# Editing a nanobody against methylated-DNA--protein-cysteine methyltransferase

The target is methylated-DNA--protein-cysteine methyltransferase from Candidatus Dojkabacteria.

Target sequence: MSTASDAVFRSLRLVPKGRVVTYGQLASASGIKSARAVGRILHNNPNIETNPCHRVVFADGSLSESFAFGGFEAQYELLRSEGVFFSKNKVDLKISGYHFREVDGSPLS

Starting nanobody, numbered sequentially rather than by an antibody scheme: QVQLQESGGGLVQAGGSLRLSCAASGSTSSFNMAGWYRQAPGKQREFVAISLAGTTAYAGSVKGRFTISRDNAKNTVYLQMNSLEPEDTAVYYCNVYVGTTQYWGQGTQVTVSA

Every structure here is predicted, and every outcome comes from comparing computed interfaces rather than from measurement.

## Mutant 1: L52Y

What is your verdict on L52Y: tighter, looser or unchanged binding? Far looser, by prediction, so the starting design remains the parent. Leu52, in the binder's CDR2, nestles against the target's Ile48, His54 and Leu78. With tyrosine there, no reliable bound arrangement emerges. The site probably suits a compact hydrophobic side chain and lacks room for an aromatic ring.

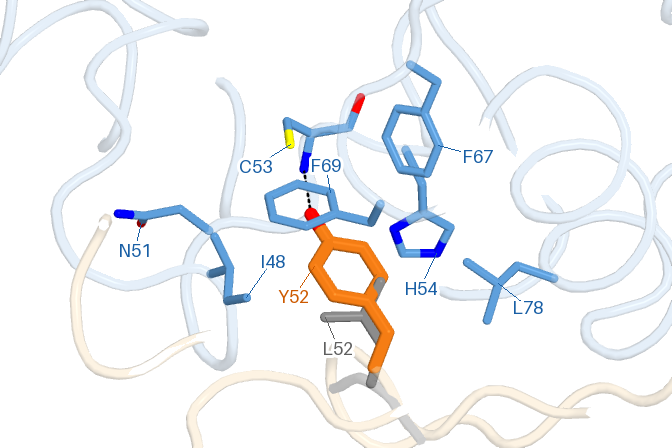
L52Y, with the old side chain in gray, the new one in orange and target residues, including Ile48, His54 and Leu78, in blue. Dashes in these pictures mark polar contacts in a single prediction; some don't hold up in repeat predictions, and the text doesn't count them.

## Mutant 2: A53Y

Consider A53Y. Does it raise, lower or preserve predicted binding? It lowers it sharply, and the edit is discarded. Ala53 of CDR2 rests against the target's Glu49, whereas the tyrosine mutant cannot be placed with confidence. Swapping a methyl group for a large ring may crowd this part of the loop.

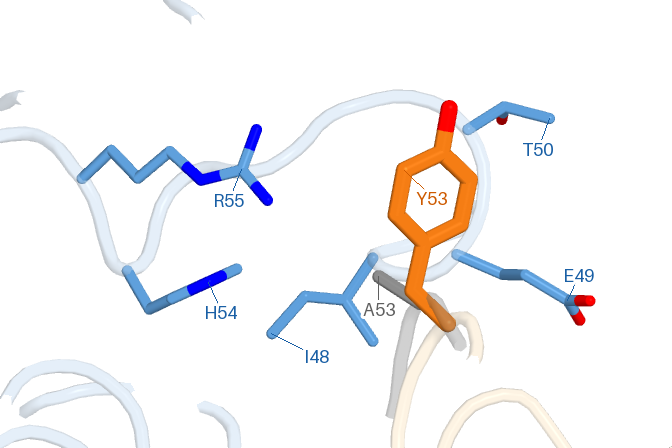
A53Y beside target residues including Ile48, Glu49 and His54.

## Mutant 3: N32S and G54D

Do N32S and G54D together improve predicted binding? Yes, and this mutant becomes the parent. In CDR1, Asn32 only grazes the target loop from Pro46 to Glu49, and serine stays similarly peripheral. In CDR2, Gly54 has no lasting partner, but aspartate forms a salt bridge with the target's Lys17.

Other contacts shift too. The binder's Ile50 gains packing against target Ala74, and its Tyr97 gains a hydrogen bond to the backbone of target Gly70. Binder residues Tyr37, Phe47 and Thr55 lose their packing against target Gly70, Ala74 and Leu78, respectively. The new charge pair is an appealing explanation, but this mutant cannot separate the two edits.

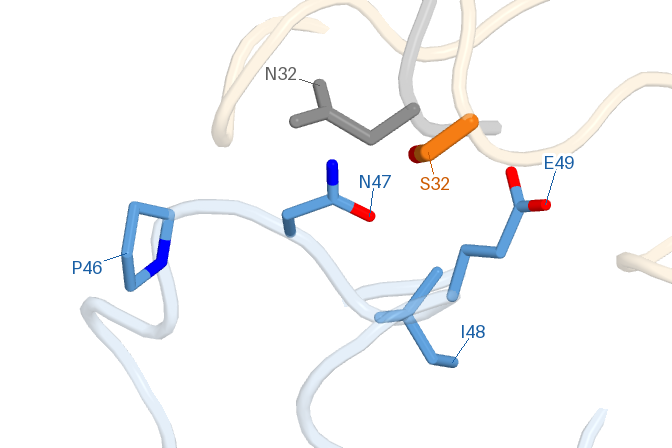
N32S beside the target's Pro46, Asn47, Ile48 and Glu49.

## Mutant 4: S32D

Would leaving S32D out of the panel mean missing a better binder? No, predicted binding declines, so Ser32 stays. Serine brushes the target's Asn47, Ile48 and Glu49, while aspartate presses against Asn47 and hydrogen-bonds to it. Those added contacts do not explain the decline. Placing a negative charge near Glu49 may cost more than the hydrogen bond returns.

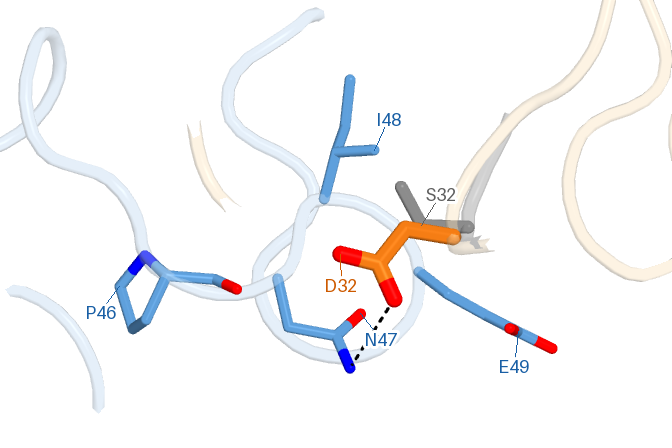
S32D alongside the target loop from Pro46 to Glu49.

## Mutant 5: A53S

Give a verdict on A53S: tighter, looser or the same? Predicted binding is about the same, and the parent stands. Serine keeps alanine's contact with the target's Glu49 and adds a hydrogen bond to it. Both partners may have to give up bonds to water to make this one, leaving little net gain.

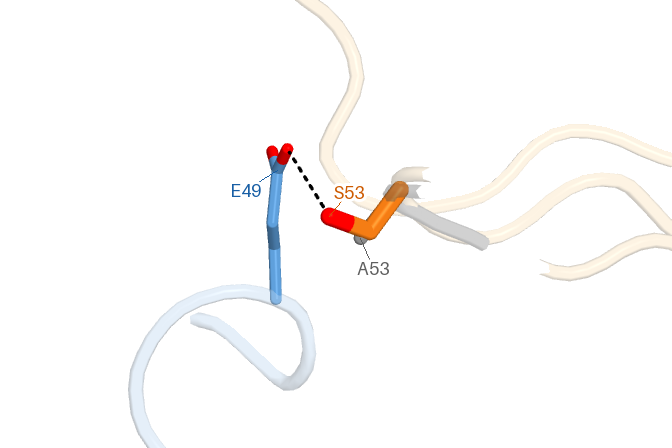
A53S next to the target's Glu49.

## Mutant 6: T100K

Take T100K. Does predicted binding rise, fall or hold steady? It rises, and Lys100 joins the parent. Thr100, in CDR3, lies against the target's Asn44. Lysine instead leans on the target's Pro46, and their backbones share a hydrogen bond, while the binder's Ala53 eases away from target Glu49. No salt bridge appears, so the benefit may come from how the loop sits more than from the added charge.

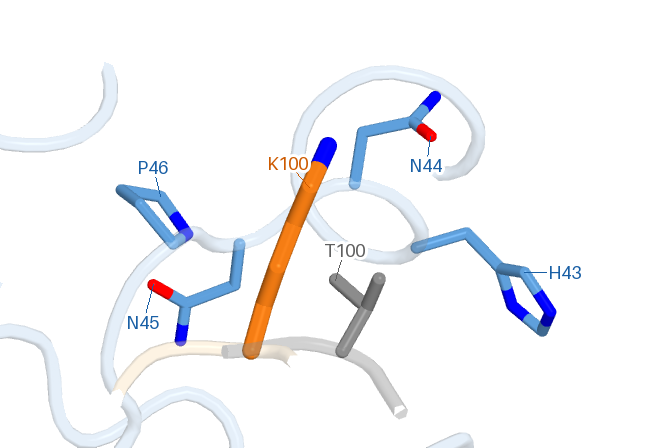
T100K with the target's His43, Asn44, Asn45 and Pro46.

## Mutant 7: A53G

Does A53G improve binding to the target? No, it is predicted to be roughly neutral, so alanine stays. In this parent, Ala53 only skims the target's Glu49, and glycine does likewise. Elsewhere, the binder's Lys100 trades its packing against target Pro46 for a hydrogen bond to Asn44. The alanine methyl group seems to contribute little.

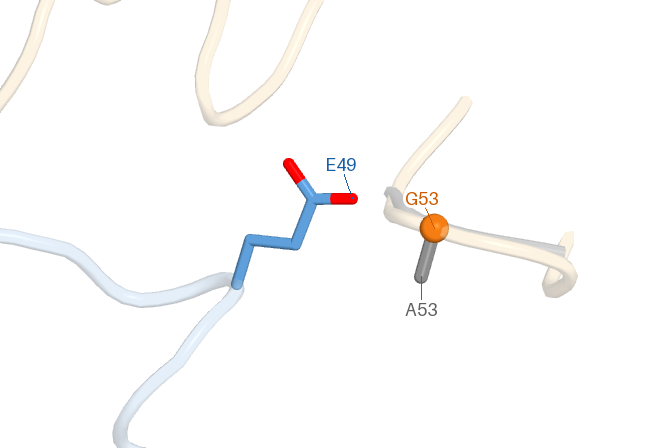
A53G near the target's Glu49.

## Mutant 8: T55R

If we skipped T55R, would we overlook a better binder? No, predicted binding is far worse, and the parent keeps threonine. Thr55 of CDR2 sits against Glu82 on a target helix and hydrogen-bonds to it. Arginine could in principle pair with that glutamate, yet the mutant has no convincing bound position. Its long side chain may not fit where a short polar one already reaches.

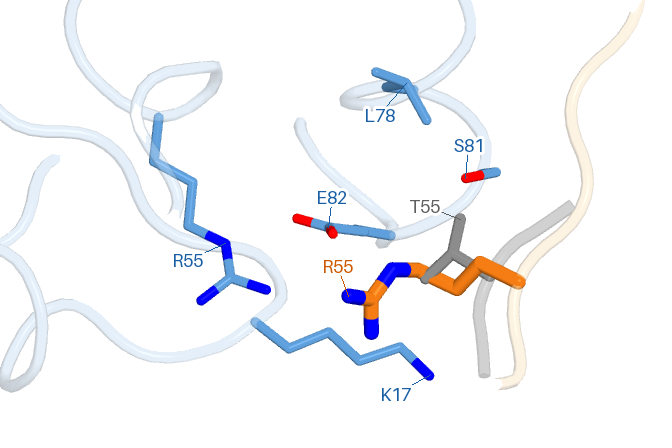
T55R among target residues including Lys17, Leu78, Ser81 and Glu82.

## Mutant 9: D54N

How would you call D54N: tighter, looser or the same? About the same in the prediction, so Asp54 is retained. The salt bridge to the target's Lys17 gives way to a backbone hydrogen bond with that residue. The binder's Ala53 also regains its packing against target Glu49, and its Lys100 hydrogen-bonds to target Asn44. A negative charge at position 54 thus looks dispensable, perhaps because these contacts compensate.

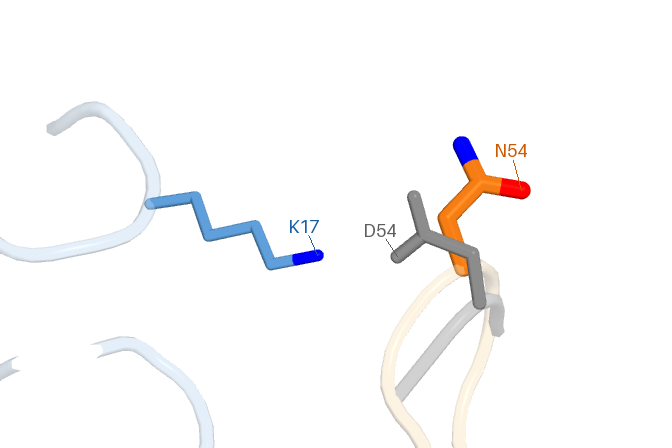
D54N beside the target's Lys17.

## Mutant 10: T101D

Consider T101D. Does it raise, lower or preserve modelled binding? It raises it, and the edit is carried forward. Neither threonine nor aspartate at this CDR3 position makes a persistent contact with the target, so the contacts do not explain the gain. An effect on loop shape or longer-range electrostatics is possible.

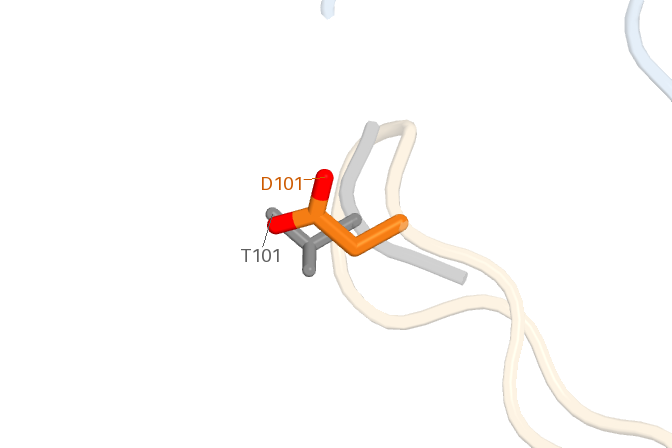
T101D, with no target residue close enough to be drawn.

## Mutant 11: Q102E

Does Q102E improve predicted binding? Yes, and this mutant is the new parent. The edit puts a negative charge on CDR3 with almost no change in side-chain size. Neither glutamine nor glutamate engages the target consistently, so any effect is presumably indirect.

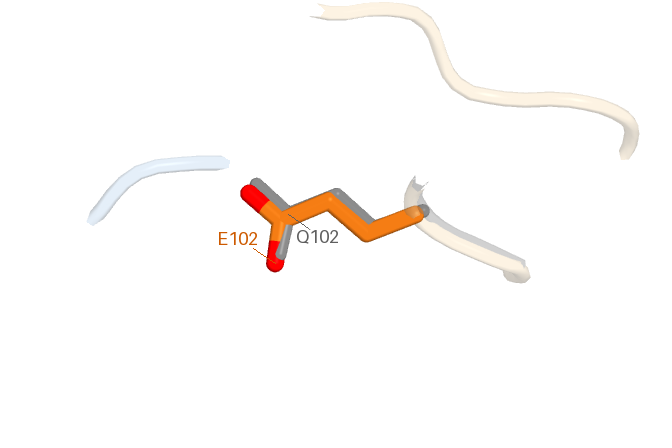
Q102E, with no target residue near enough to show.

## Mutant 12: L52F and A57L

Would dropping the pair L52F and A57L cost us a better binder? No, predicted binding falls steeply, and neither edit is kept. In the parent's CDR2, Leu52 fits among the target's Ile48, Glu49, His54 and Leu78, and Ala57 lies against target Glu77. With both enlarged, no dependable complex is predicted. Crowding is plausible, though either edit or both could be responsible.

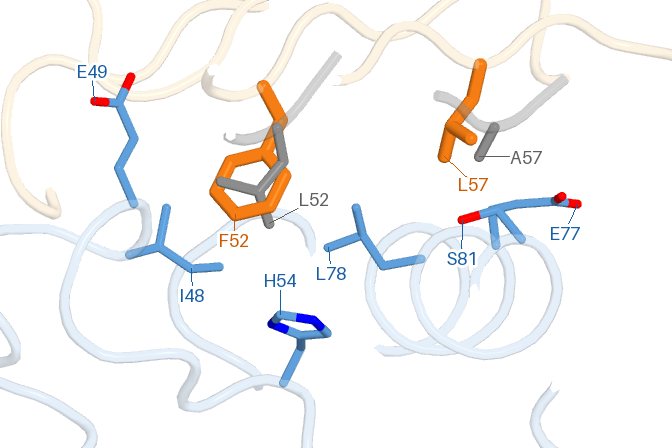
L52F and A57L with target residues including Ile48, His54, Glu77 and Leu78.

## Mutant 13: A53W and Y97W

What is your verdict on A53W with Y97W: tighter, looser or unchanged? Much looser, as modelled, so the parent stands. Trp53 makes fuller contact with the target's Glu49 than alanine does. In CDR3, Trp97 keeps tyrosine's contact with target Phe69 but loses its hydrogen bond to the backbone of Gly70. The binder's Leu52 also comes away from target His54. The larger rings may disturb the surrounding fit, but their separate effects are unknown.

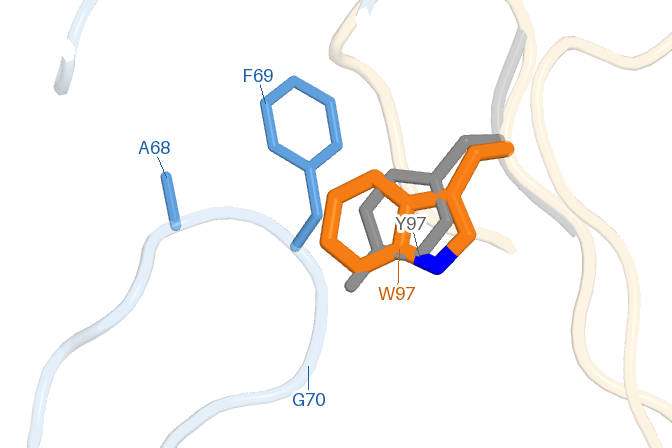
Y97W beside the target's Ala68, Phe69 and Gly70.

## Mutant 14: Y58D

Take Y58D. Does it strengthen, weaken or preserve predicted binding? It weakens it greatly and is set aside. Tyr58 of CDR2 makes a backbone hydrogen bond with the target's Arg80, whereas aspartate merely grazes target Glu77. The bond between binder Thr55 and target Glu82 disappears as well. Losing the ring may unsettle CDR2, and a carboxylate may be unwelcome near this helix's glutamates.

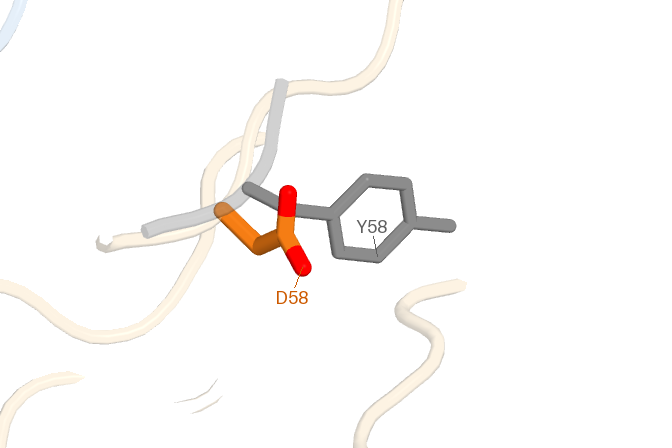
Y58D, with no target residue within drawing distance.

## Mutant 15: A53V and A57D

Do A53V and A57D improve binding to the target? No, they make predicted binding far worse, and both alanines stay. The parent's Ala53 lightly touches target Glu49, and its Ala57 rests on target Glu77, but the mutant's placement is uncertain. Aspartate could repel Glu77, and branched valine could strain the loop. Neither explanation is tested alone.

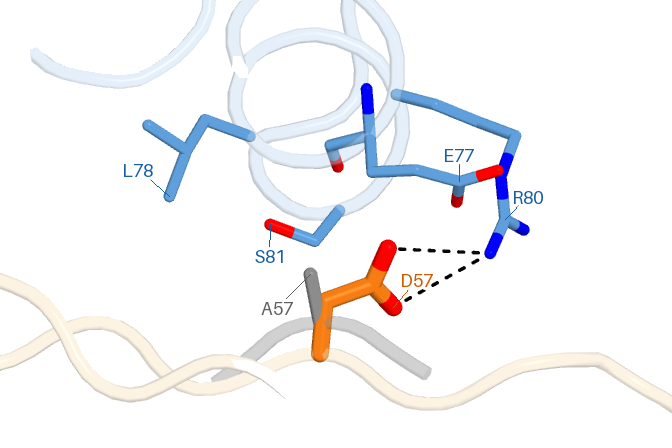
A57D with the target's Glu77, Leu78, Arg80 and Ser81.

## Mutant 16: Y97D

Would a panel without Y97D be missing a better binder? No, modelled binding drops severely, so tyrosine remains. The binder's Tyr97 lies against the target's Phe69 and hydrogen-bonds to the backbone of Gly70. With aspartate, no trustworthy bound arrangement is found. A short carboxylate offers neither an aromatic surface nor a hydrogen-bond donor, which probably makes it a poor match here.

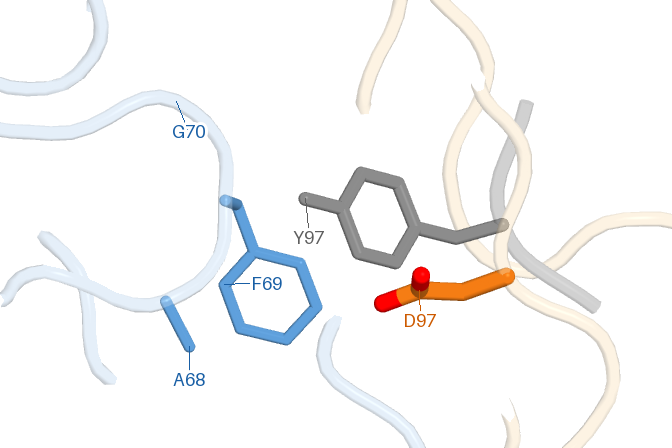
Y97D near the target's Ala68, Phe69 and Gly70.

## Mutant 17: L52F

Give a verdict on L52F alone: tighter, looser or the same? Far looser, by prediction, and leucine stays. Leu52 contacts the target's Ile48, Glu49, His54 and Leu78, while the phenylalanine mutant cannot be positioned reliably. This edit is therefore damaging without A57L. Because phenylalanine and tyrosine both fare badly, the ring's bulk or shape is a likelier cause than tyrosine's hydroxyl.

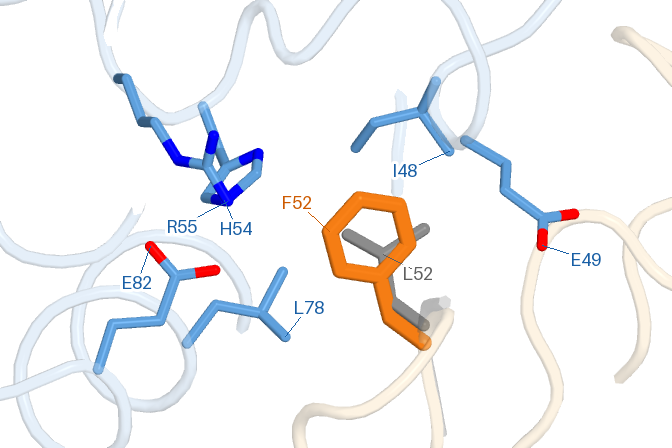
L52F among target residues including Ile48, Glu49, His54 and Leu78.

## Mutant 18: S32N and A53G

Consider S32N with A53G. Do they raise, lower or preserve predicted binding? They roughly preserve it, and the parent is unchanged. The restored Asn32 sits more closely against the target's Ile48 and Asn47 than serine does, while Gly53, like alanine, just brushes target Glu49.

Meanwhile, the binder loses Leu52's packing against target His54, framework Arg70's salt bridge with target Glu49 and Lys100's backbone bond with target Pro46. Gains and losses may offset each other. Serine at position 32 does not appear essential in this setting.

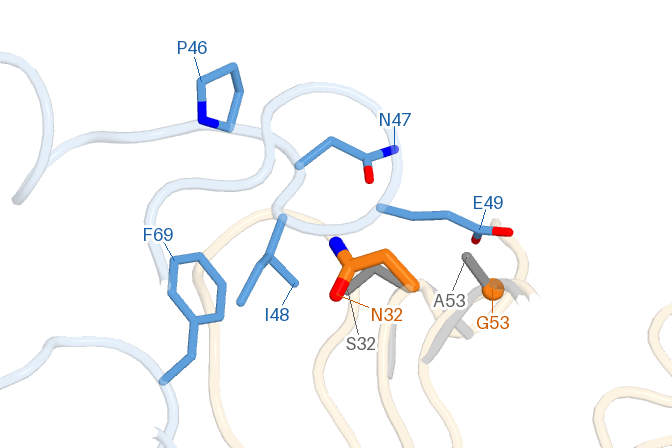
S32N and A53G with target residues including Asn47, Ile48, Glu49 and Phe69.

## The best design and what the target favors

The best design is mutant 11, which carries N32S, G54D, T100K, T101D and Q102E and is predicted to bind far better than the starting nanobody.

Final sequence: QVQLQESGGGLVQAGGSLRLSCAASGSTSSFSMAGWYRQAPGKQREFVAISLADTTAYAGSVKGRFTISRDNAKNTVYLQMNSLEPEDTAVYYCNVYVGKDEYWGQGTQVTVSA

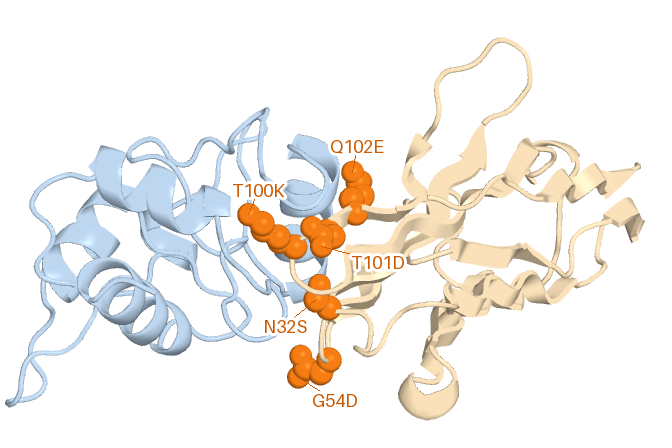
The whole final complex, with the target in pale blue, the binder in pale orange and the side chains that differ from the start as orange spheres.

CDR2 carries much of this confidently modelled interface. The predictions favor leucine at binder position 52, against target Ile48, His54 and Leu78, and the short polar Thr55 against target Glu82. They also favor keeping tyrosine at binder position 58 and at 97, where it meets target Phe69 and Gly70. Binder residues Met33, Phe47 and Ile50 add packing, while Thr56 and Arg70 add polar contacts, though none of these five is varied.

Around that core, binder position 53 accepts small residues (alanine, serine or glycine), and position 54 accepts aspartate or asparagine beside target Lys17. In CDR3, the predictions favor lysine at 100 and acidic residues at 101 and 102, the latter two for reasons the contacts do not reveal.

They disfavor aromatic rings at binder position 52, tyrosine at 53, arginine at 55 and aspartate at 32, 58 or 97. Alanine is the safer choice at 57, although its replacements appear only in paired edits. Overall, the predictions favor preserving the close fit of CDR2 and Tyr97 while seeking gains at the edges of the interface.